Designing a minibinder for a Pseudomonas abietaniphila CdiI domain protein

The target is the CdiI C-terminal domain-containing protein of Pseudomonas abietaniphila.

Target sequence: MSFNVIVSDNVSEHYNEPVIEGSFDLSGNHEKFSLALSYWTREQYLESWRCSINAGLKIGQHTAIITSMRDPQNANFIPVWIFYYGGLECLVQNKILFLQDYGGEFSPNSVNSYIRQRETHNEDGARISEWVVPVQEVLAGFDALI

Starting binder sequence: NRERARERIRILREEMDKLVVQIELAAEKGIIPKQDAAELLRLLEDARERPEEEEEDEEEAEAAIASARNVIHWAQRFLREALQKALAAQ

All structures and binding effects described here come from computer modelling, not from measurement.

Problem: Binder Leu41 rests on target Tyr15, while the Ala66 backbone and Ser67 hydrogen-bond to target Ser129 and Glu31, respectively. What does Leu41→Phe/Ala66→Pro/Ser67→Asp do?

Solution: It is predicted to be neutral. Phe41 still meets Tyr15, and Asp67 takes over the bond to Ser129, perhaps offsetting what is lost. The starting design remains the parent, the design to beat.

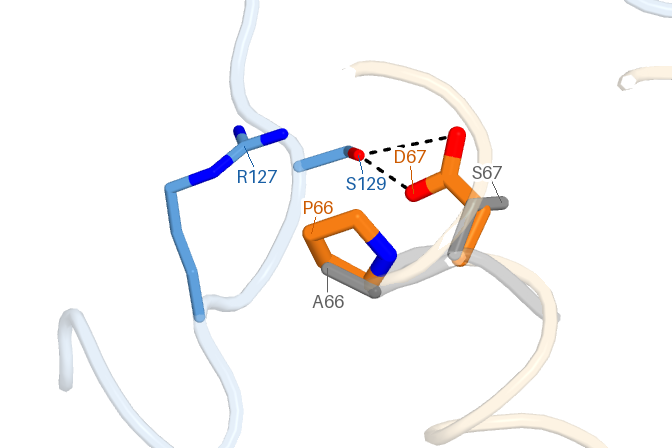
Ser67→Asp and Ala66→Pro near target Arg127 and Ser129, with old side chains gray, new ones orange and target residues blue. Here and below, any dashes link polar atoms that lie close in one sampled model; the text goes by what most predictions agree on, which may be fewer bonds.

Problem: Binder Gln35 only grazes target Arg70 and Asn74. Does Gln35→Ser matter?

Solution: Predicted affinity hardly moves. Serine also just brushes Arg70, so the position seems peripheral. The parent stays.

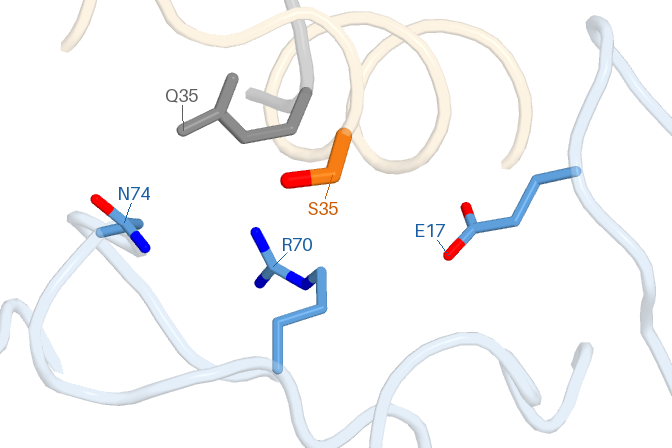
Gln35→Ser with target Glu17, Arg70 and Asn74.

Problem: Binder Phe78 lies against target Asn76, Phe77 and Phe98. How does Phe78→Lys fare?

Solution: It is predicted to weaken binding greatly and is dropped. Lysine reaches the same residues, but probably pays dearly for placing a charge among aromatic rings with no acidic partner.

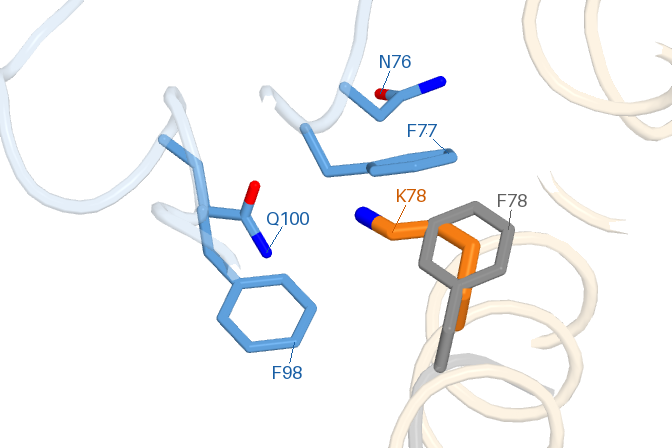
Phe78→Lys with target Asn76, Phe77, Phe98 and Gln100.

Problem: Binder Lys85 has only fleeting contact with target Gln100. What follows from Lys85→Val?

Solution: Predicted binding is unchanged, so the parent stands. Valine makes no lasting contact, but there was apparently little to lose.

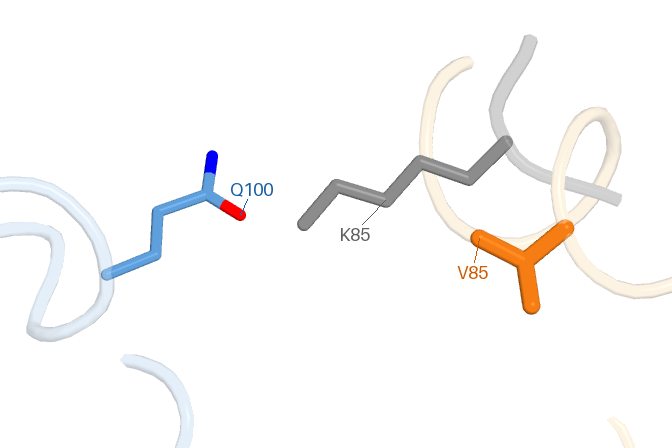
Lys85→Val with target Gln100.

Problem: Binder Asp36 forms a salt bridge with target Arg70, hydrogen-bonds to Asn76 and leans on Phe77. Binder Gln35 skims target Arg70 and Asn74, and Ala38 skims Tyr15. What about Gln35→Gly/Asp36→Glu/Ala38→Glu?

Solution: Predicted affinity decreases, and the mutant is discarded. Glu36 bonds to target Asn76 and Phe77 but misses the salt bridge, while Glu38 sits near the like-charged target Glu17. Either could hurt, as could flexible glycine in a helix.

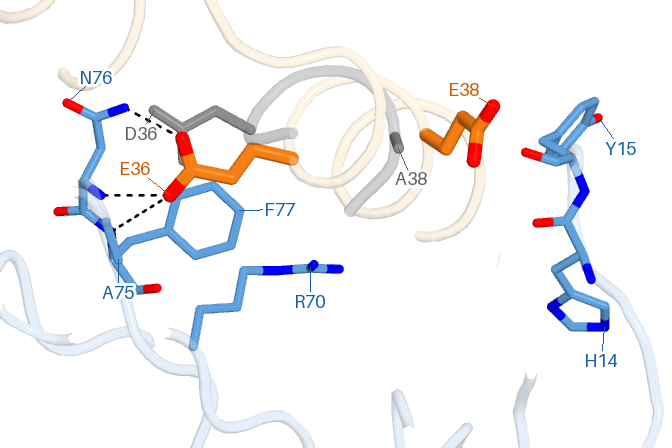
Asp36→Glu and Ala38→Glu with target Tyr15, Arg70, Asn76 and Phe77.

Problem: Binder Asp36 and Glu39 both pair with target Arg70, and Lys85 lies just within reach of target Gln100. What is the effect of Asp36→Tyr/Glu39→Arg/Lys85→Leu?

Solution: This mutant is predicted to destabilize the complex severely and is rejected. No reliable binding arrangement emerges, so its contacts are unknown. Removing both acids and adding a positive charge near Arg70 is a plausible cause.

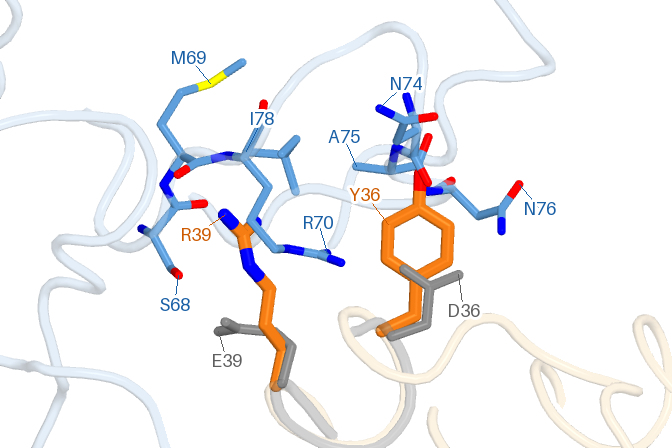
Glu39→Arg and Asp36→Tyr laid onto the parent's pose, with target Ser68, Arg70 and Asn76.

Problem: Binder Asp36 pairs with target Arg70, the Ala66 backbone bonds to target Ser129, and His73 contacts target Asn122 and Asp124. How does Asp36→Asn/Ala66→Ile/His73→Tyr compare?

Solution: It is predicted to be deleterious, leaving the parent in place. Ile66 and Tyr73 touch the target without their predecessors' hydrogen bonds, and Asn36 cannot form the salt bridge. The mutations' shares cannot be separated.

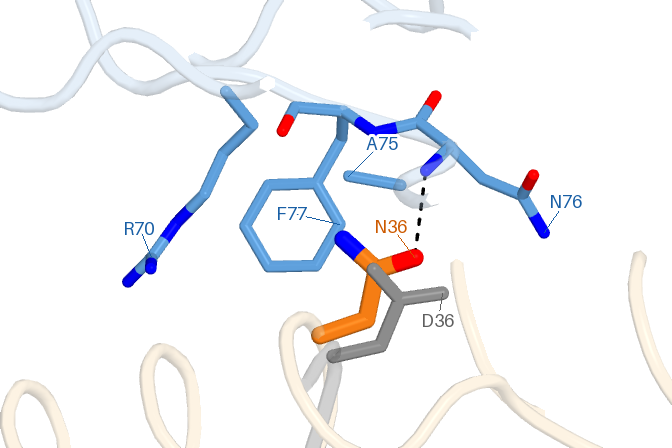
Asp36→Asn with target Arg70, Ala75, Asn76 and Phe77.

Problem: Binder Ala38 scarcely reaches target Tyr15. What happens with Ala38→Lys?

Solution: Predicted affinity increases, and this becomes the parent. Lysine's own contact is just as faint and does not explain the gain. Its charge may suit nearby target Glu17, and backbone hydrogen bonds to target Arg70 and Asn94 appear elsewhere.

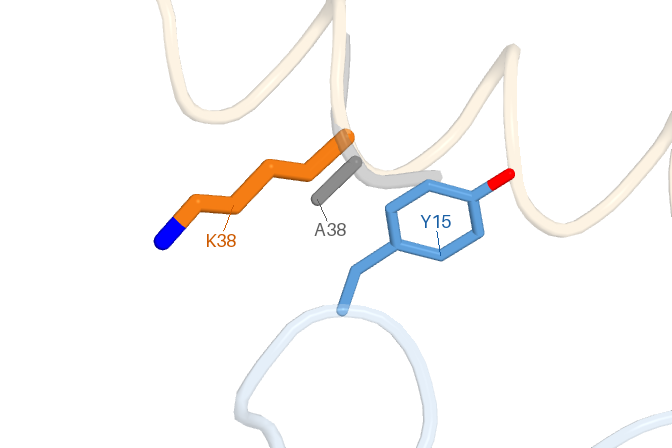
Ala38→Lys with target Tyr15.

Problem: Binder Leu43 nestles against target Pro79. What does Leu43→Val change?

Solution: The mutation is predicted to weaken binding and is not kept. Valine loses steady contact with the target, probably because it is too short to reach the proline ring.

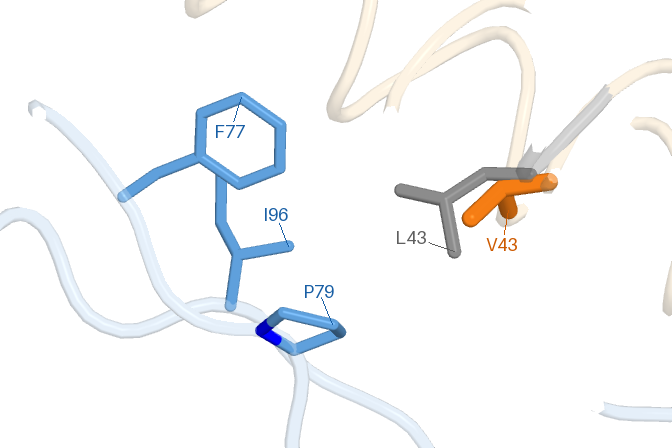
Leu43→Val with target Phe77, Pro79 and Ile96.

Problem: Binder Arg80 hovers at the edge of target Glu123 and Asp124. How does Arg80→Val do?

Solution: Predicted affinity falls, so arginine stays. Valine makes no steady contact, but so faint a loss explains little. Attraction to this acidic loop may matter at a distance, and valine also favors helices less.

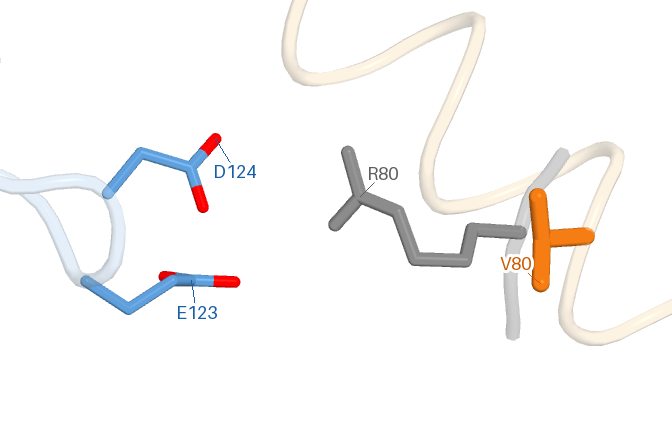
Arg80→Val with target Glu123 and Asp124.

Problem: Binder Leu43 sits on target Pro79, Glu45 grazes target His14 and Tyr15, and Ser67 contacts target Glu31, Ser129 and Trp131. What comes of Leu43→Ile/Glu45→Asp/Ser67→Gln?

Solution: The mutant is predicted to strengthen binding, and all three mutations enter the parent. Ile43 keeps the Pro79 contact, and the shorter Asp45 hydrogen-bonds to His14 and Tyr15. Gln67 lies against Glu31 and Trp131 while bonding to target Asn94 and Ser129. Better-placed polar groups may explain the gain, though no single mutation can be credited.

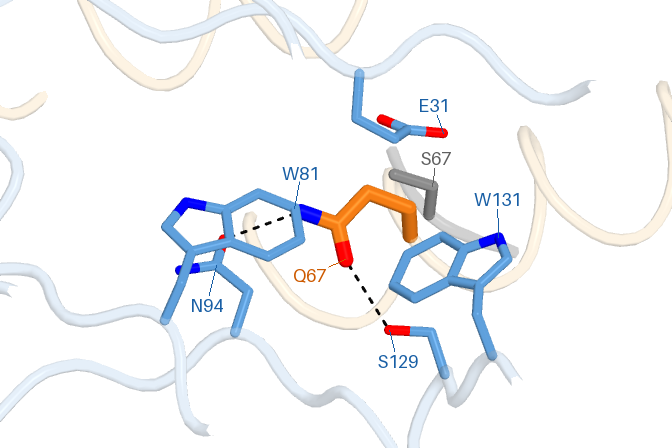
Ser67→Gln with target Glu31, Trp81, Asn94, Ser129 and Trp131.

Problem: Binder Asp36 still engages target Arg70, Asn76 and Phe77. What does Asp36→Asn do alone?

Solution: Predicted affinity drops sharply, and aspartate is retained. Asparagine keeps the Asn76 and Phe77 contacts but loses the salt bridge, even as binder Glu39 forms one with Arg70. With shape nearly unchanged, the missing charge is the likely cause.

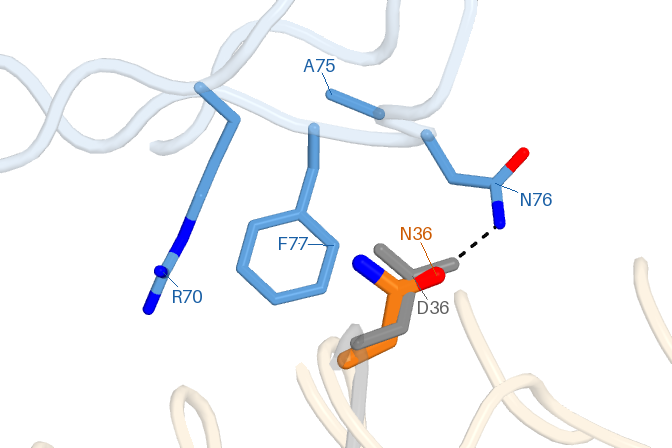
Asp36→Asn with target Arg70, Ala75, Asn76 and Phe77.

Problem: Binder Arg42 pairs with target Glu17 and contacts His14, Tyr15, Val19 and Ser34. Binder Arg80 brushes target Glu123, and Lys85 now bonds to target Gln100. Where does Arg42→Leu/Arg80→Lys/Lys85→His lead?

Solution: The predicted effect is neutral, and the parent is kept. Leu42 still covers His14, Tyr15 and Val19, suggesting that packing here can suffice without the salt bridge. Lys80 and His85 make no lasting contacts, though Lys80 preserves the positive charge.

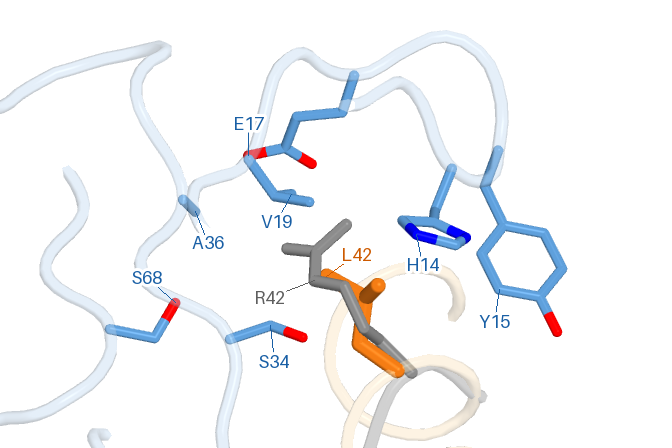
Arg42→Leu with target His14, Tyr15, Glu17, Val19 and Ser34.

Problem: Binder Arg50, in a loop, bonds to the target His30 backbone and pairs with Glu31. Does Arg50→Lys make a difference?

Solution: Predicted binding stays level, and arginine remains. Lysine holds neither contact steadily, so these seem to contribute little.

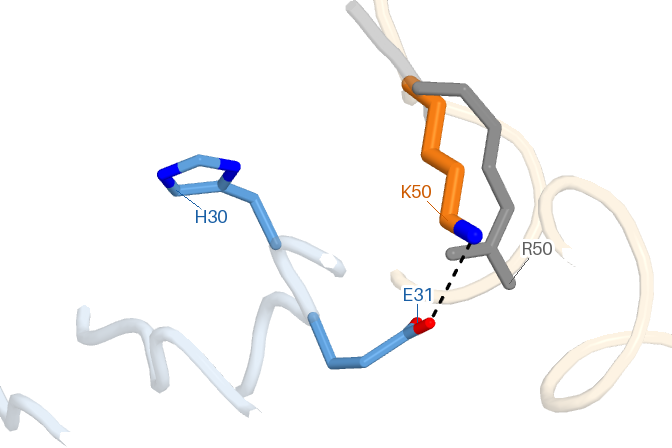
Arg50→Lys with target His30 and Glu31.

Problem: Binder Phe78 still lies against target Asn76, Phe77 and Phe98. What results from Phe78→Ala?

Solution: It is predicted to stabilize the complex and gives the new parent. Alanine touches only Phe77, while binder Pro33, Asp36 and Glu39 gain packing against target Asn76, Ala75 and Ser68, respectively. A smaller side chain may let the neighboring helix settle. This also suggests that lysine's penalty came from its charge or length, not from losing the ring.

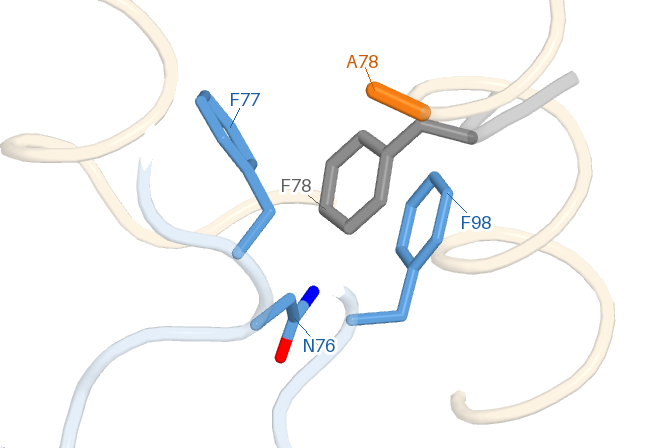
Phe78→Ala with target Asn76, Phe77 and Phe98.

Problem: Binder Arg50 pairs with target Glu31, Ala63 skims target Asn29 and Trp131, and His73 contacts target Asn122, Glu123 and Asp124. How does Arg50→Lys/Ala63→Arg/His73→Lys perform?

Solution: No real change in affinity is predicted, so the parent holds. Lys50 keeps the Glu31 pairing, Arg63 reaches target Ser129, Glu130 and Trp131, and Lys73 forms a salt bridge with Asp124. These gains may merely balance packing lost elsewhere.

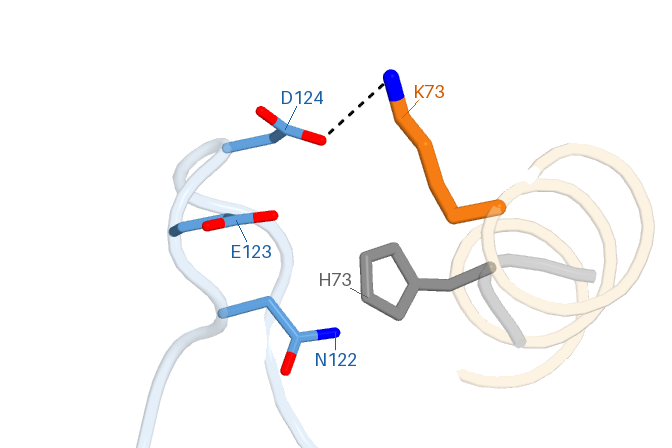
His73→Lys with target Asn122, Glu123 and Asp124.

Problem: Binder Glu81 rests on target Phe98 and hydrogen-bonds to Gln100. What is the effect of Glu81→Ile?

Solution: It is predicted to be neutral and is not adopted. Isoleucine lies against target Asn76, Phe98 and Gln100, apparently trading a hydrogen bond for packing of similar worth.

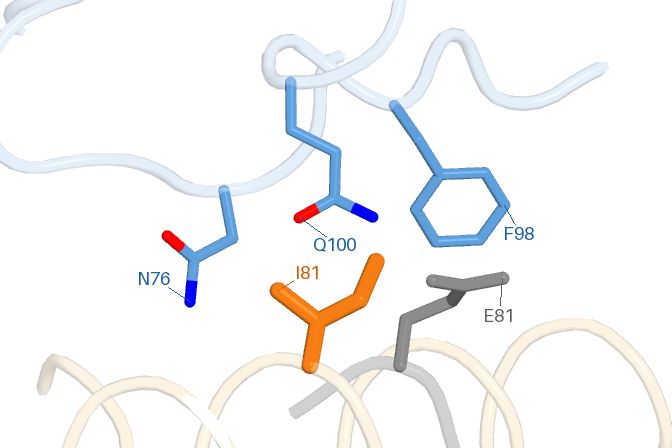
Glu81→Ile with target Asn76, Phe98 and Gln100.

Problem: With Ala78 in place, binder Asp36 pairs with target Arg70 and contacts Ala75, Asn76 and Phe77. How does Asp36→Asn fare in this setting?

Solution: It is predicted to weaken binding, though less steeply than before, and is rejected. Asparagine bonds to the Asn76 and Phe77 backbone, which apparently cannot replace the salt bridge.

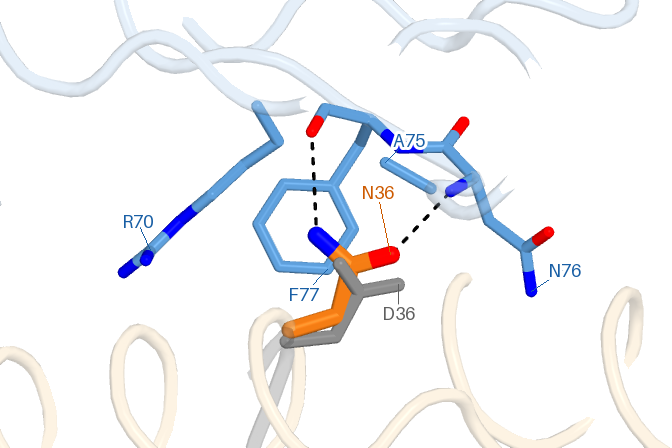
Asp36→Asn with target Arg70, Ala75, Asn76 and Phe77.

The best design carries Ala38→Lys/Leu43→Ile/Glu45→Asp/Ser67→Gln/Phe78→Ala and is predicted to bind far more strongly than the start.

Final binder sequence: NRERARERIRILREEMDKLVVQIELAAEKGIIPKQDAKELLRILDDARERPEEEEEDEEEAEAAIAQARNVIHWAQRALREALQKALAAQ

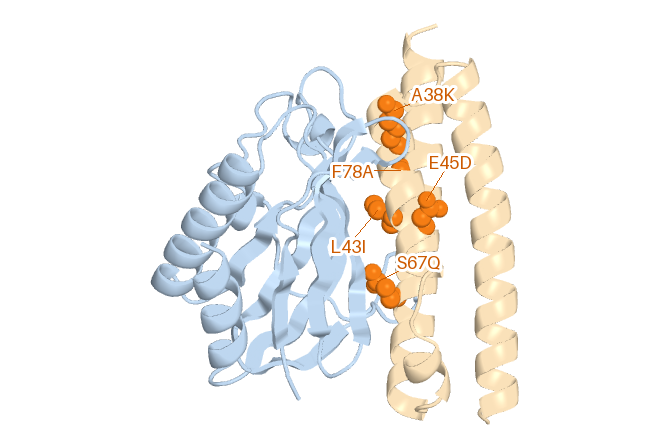
The final complex, with the target pale blue, the binder pale orange and side chains that differ from the start as orange spheres.

The predictions favor a binder that meets target Arg70 with aspartate at position 36, with Glu39 alongside. They favor small, uncharged alanine at 78 beside target Phe77, leucine or isoleucine at 43 near target Pro79, and positive side chains at 38 and 80. Asp45, bonding to target His14 and Tyr15, and Gln67, bonding to target Asn94 and Ser129, are supported only as part of a group. Binder Trp74 covers target Lys95, Ile96 and Phe98, and binder Arg77 pairs with target Glu123, though neither was varied.

Binder positions 35, 50, 81 and 85 appear tolerant of the conservative or peripheral changes tried singly. The predictions argue against removing the charge at 36, putting lysine at 78 or using valine at 43 or 80, and, less certainly, against placing like charges beside target Arg70 or Glu17.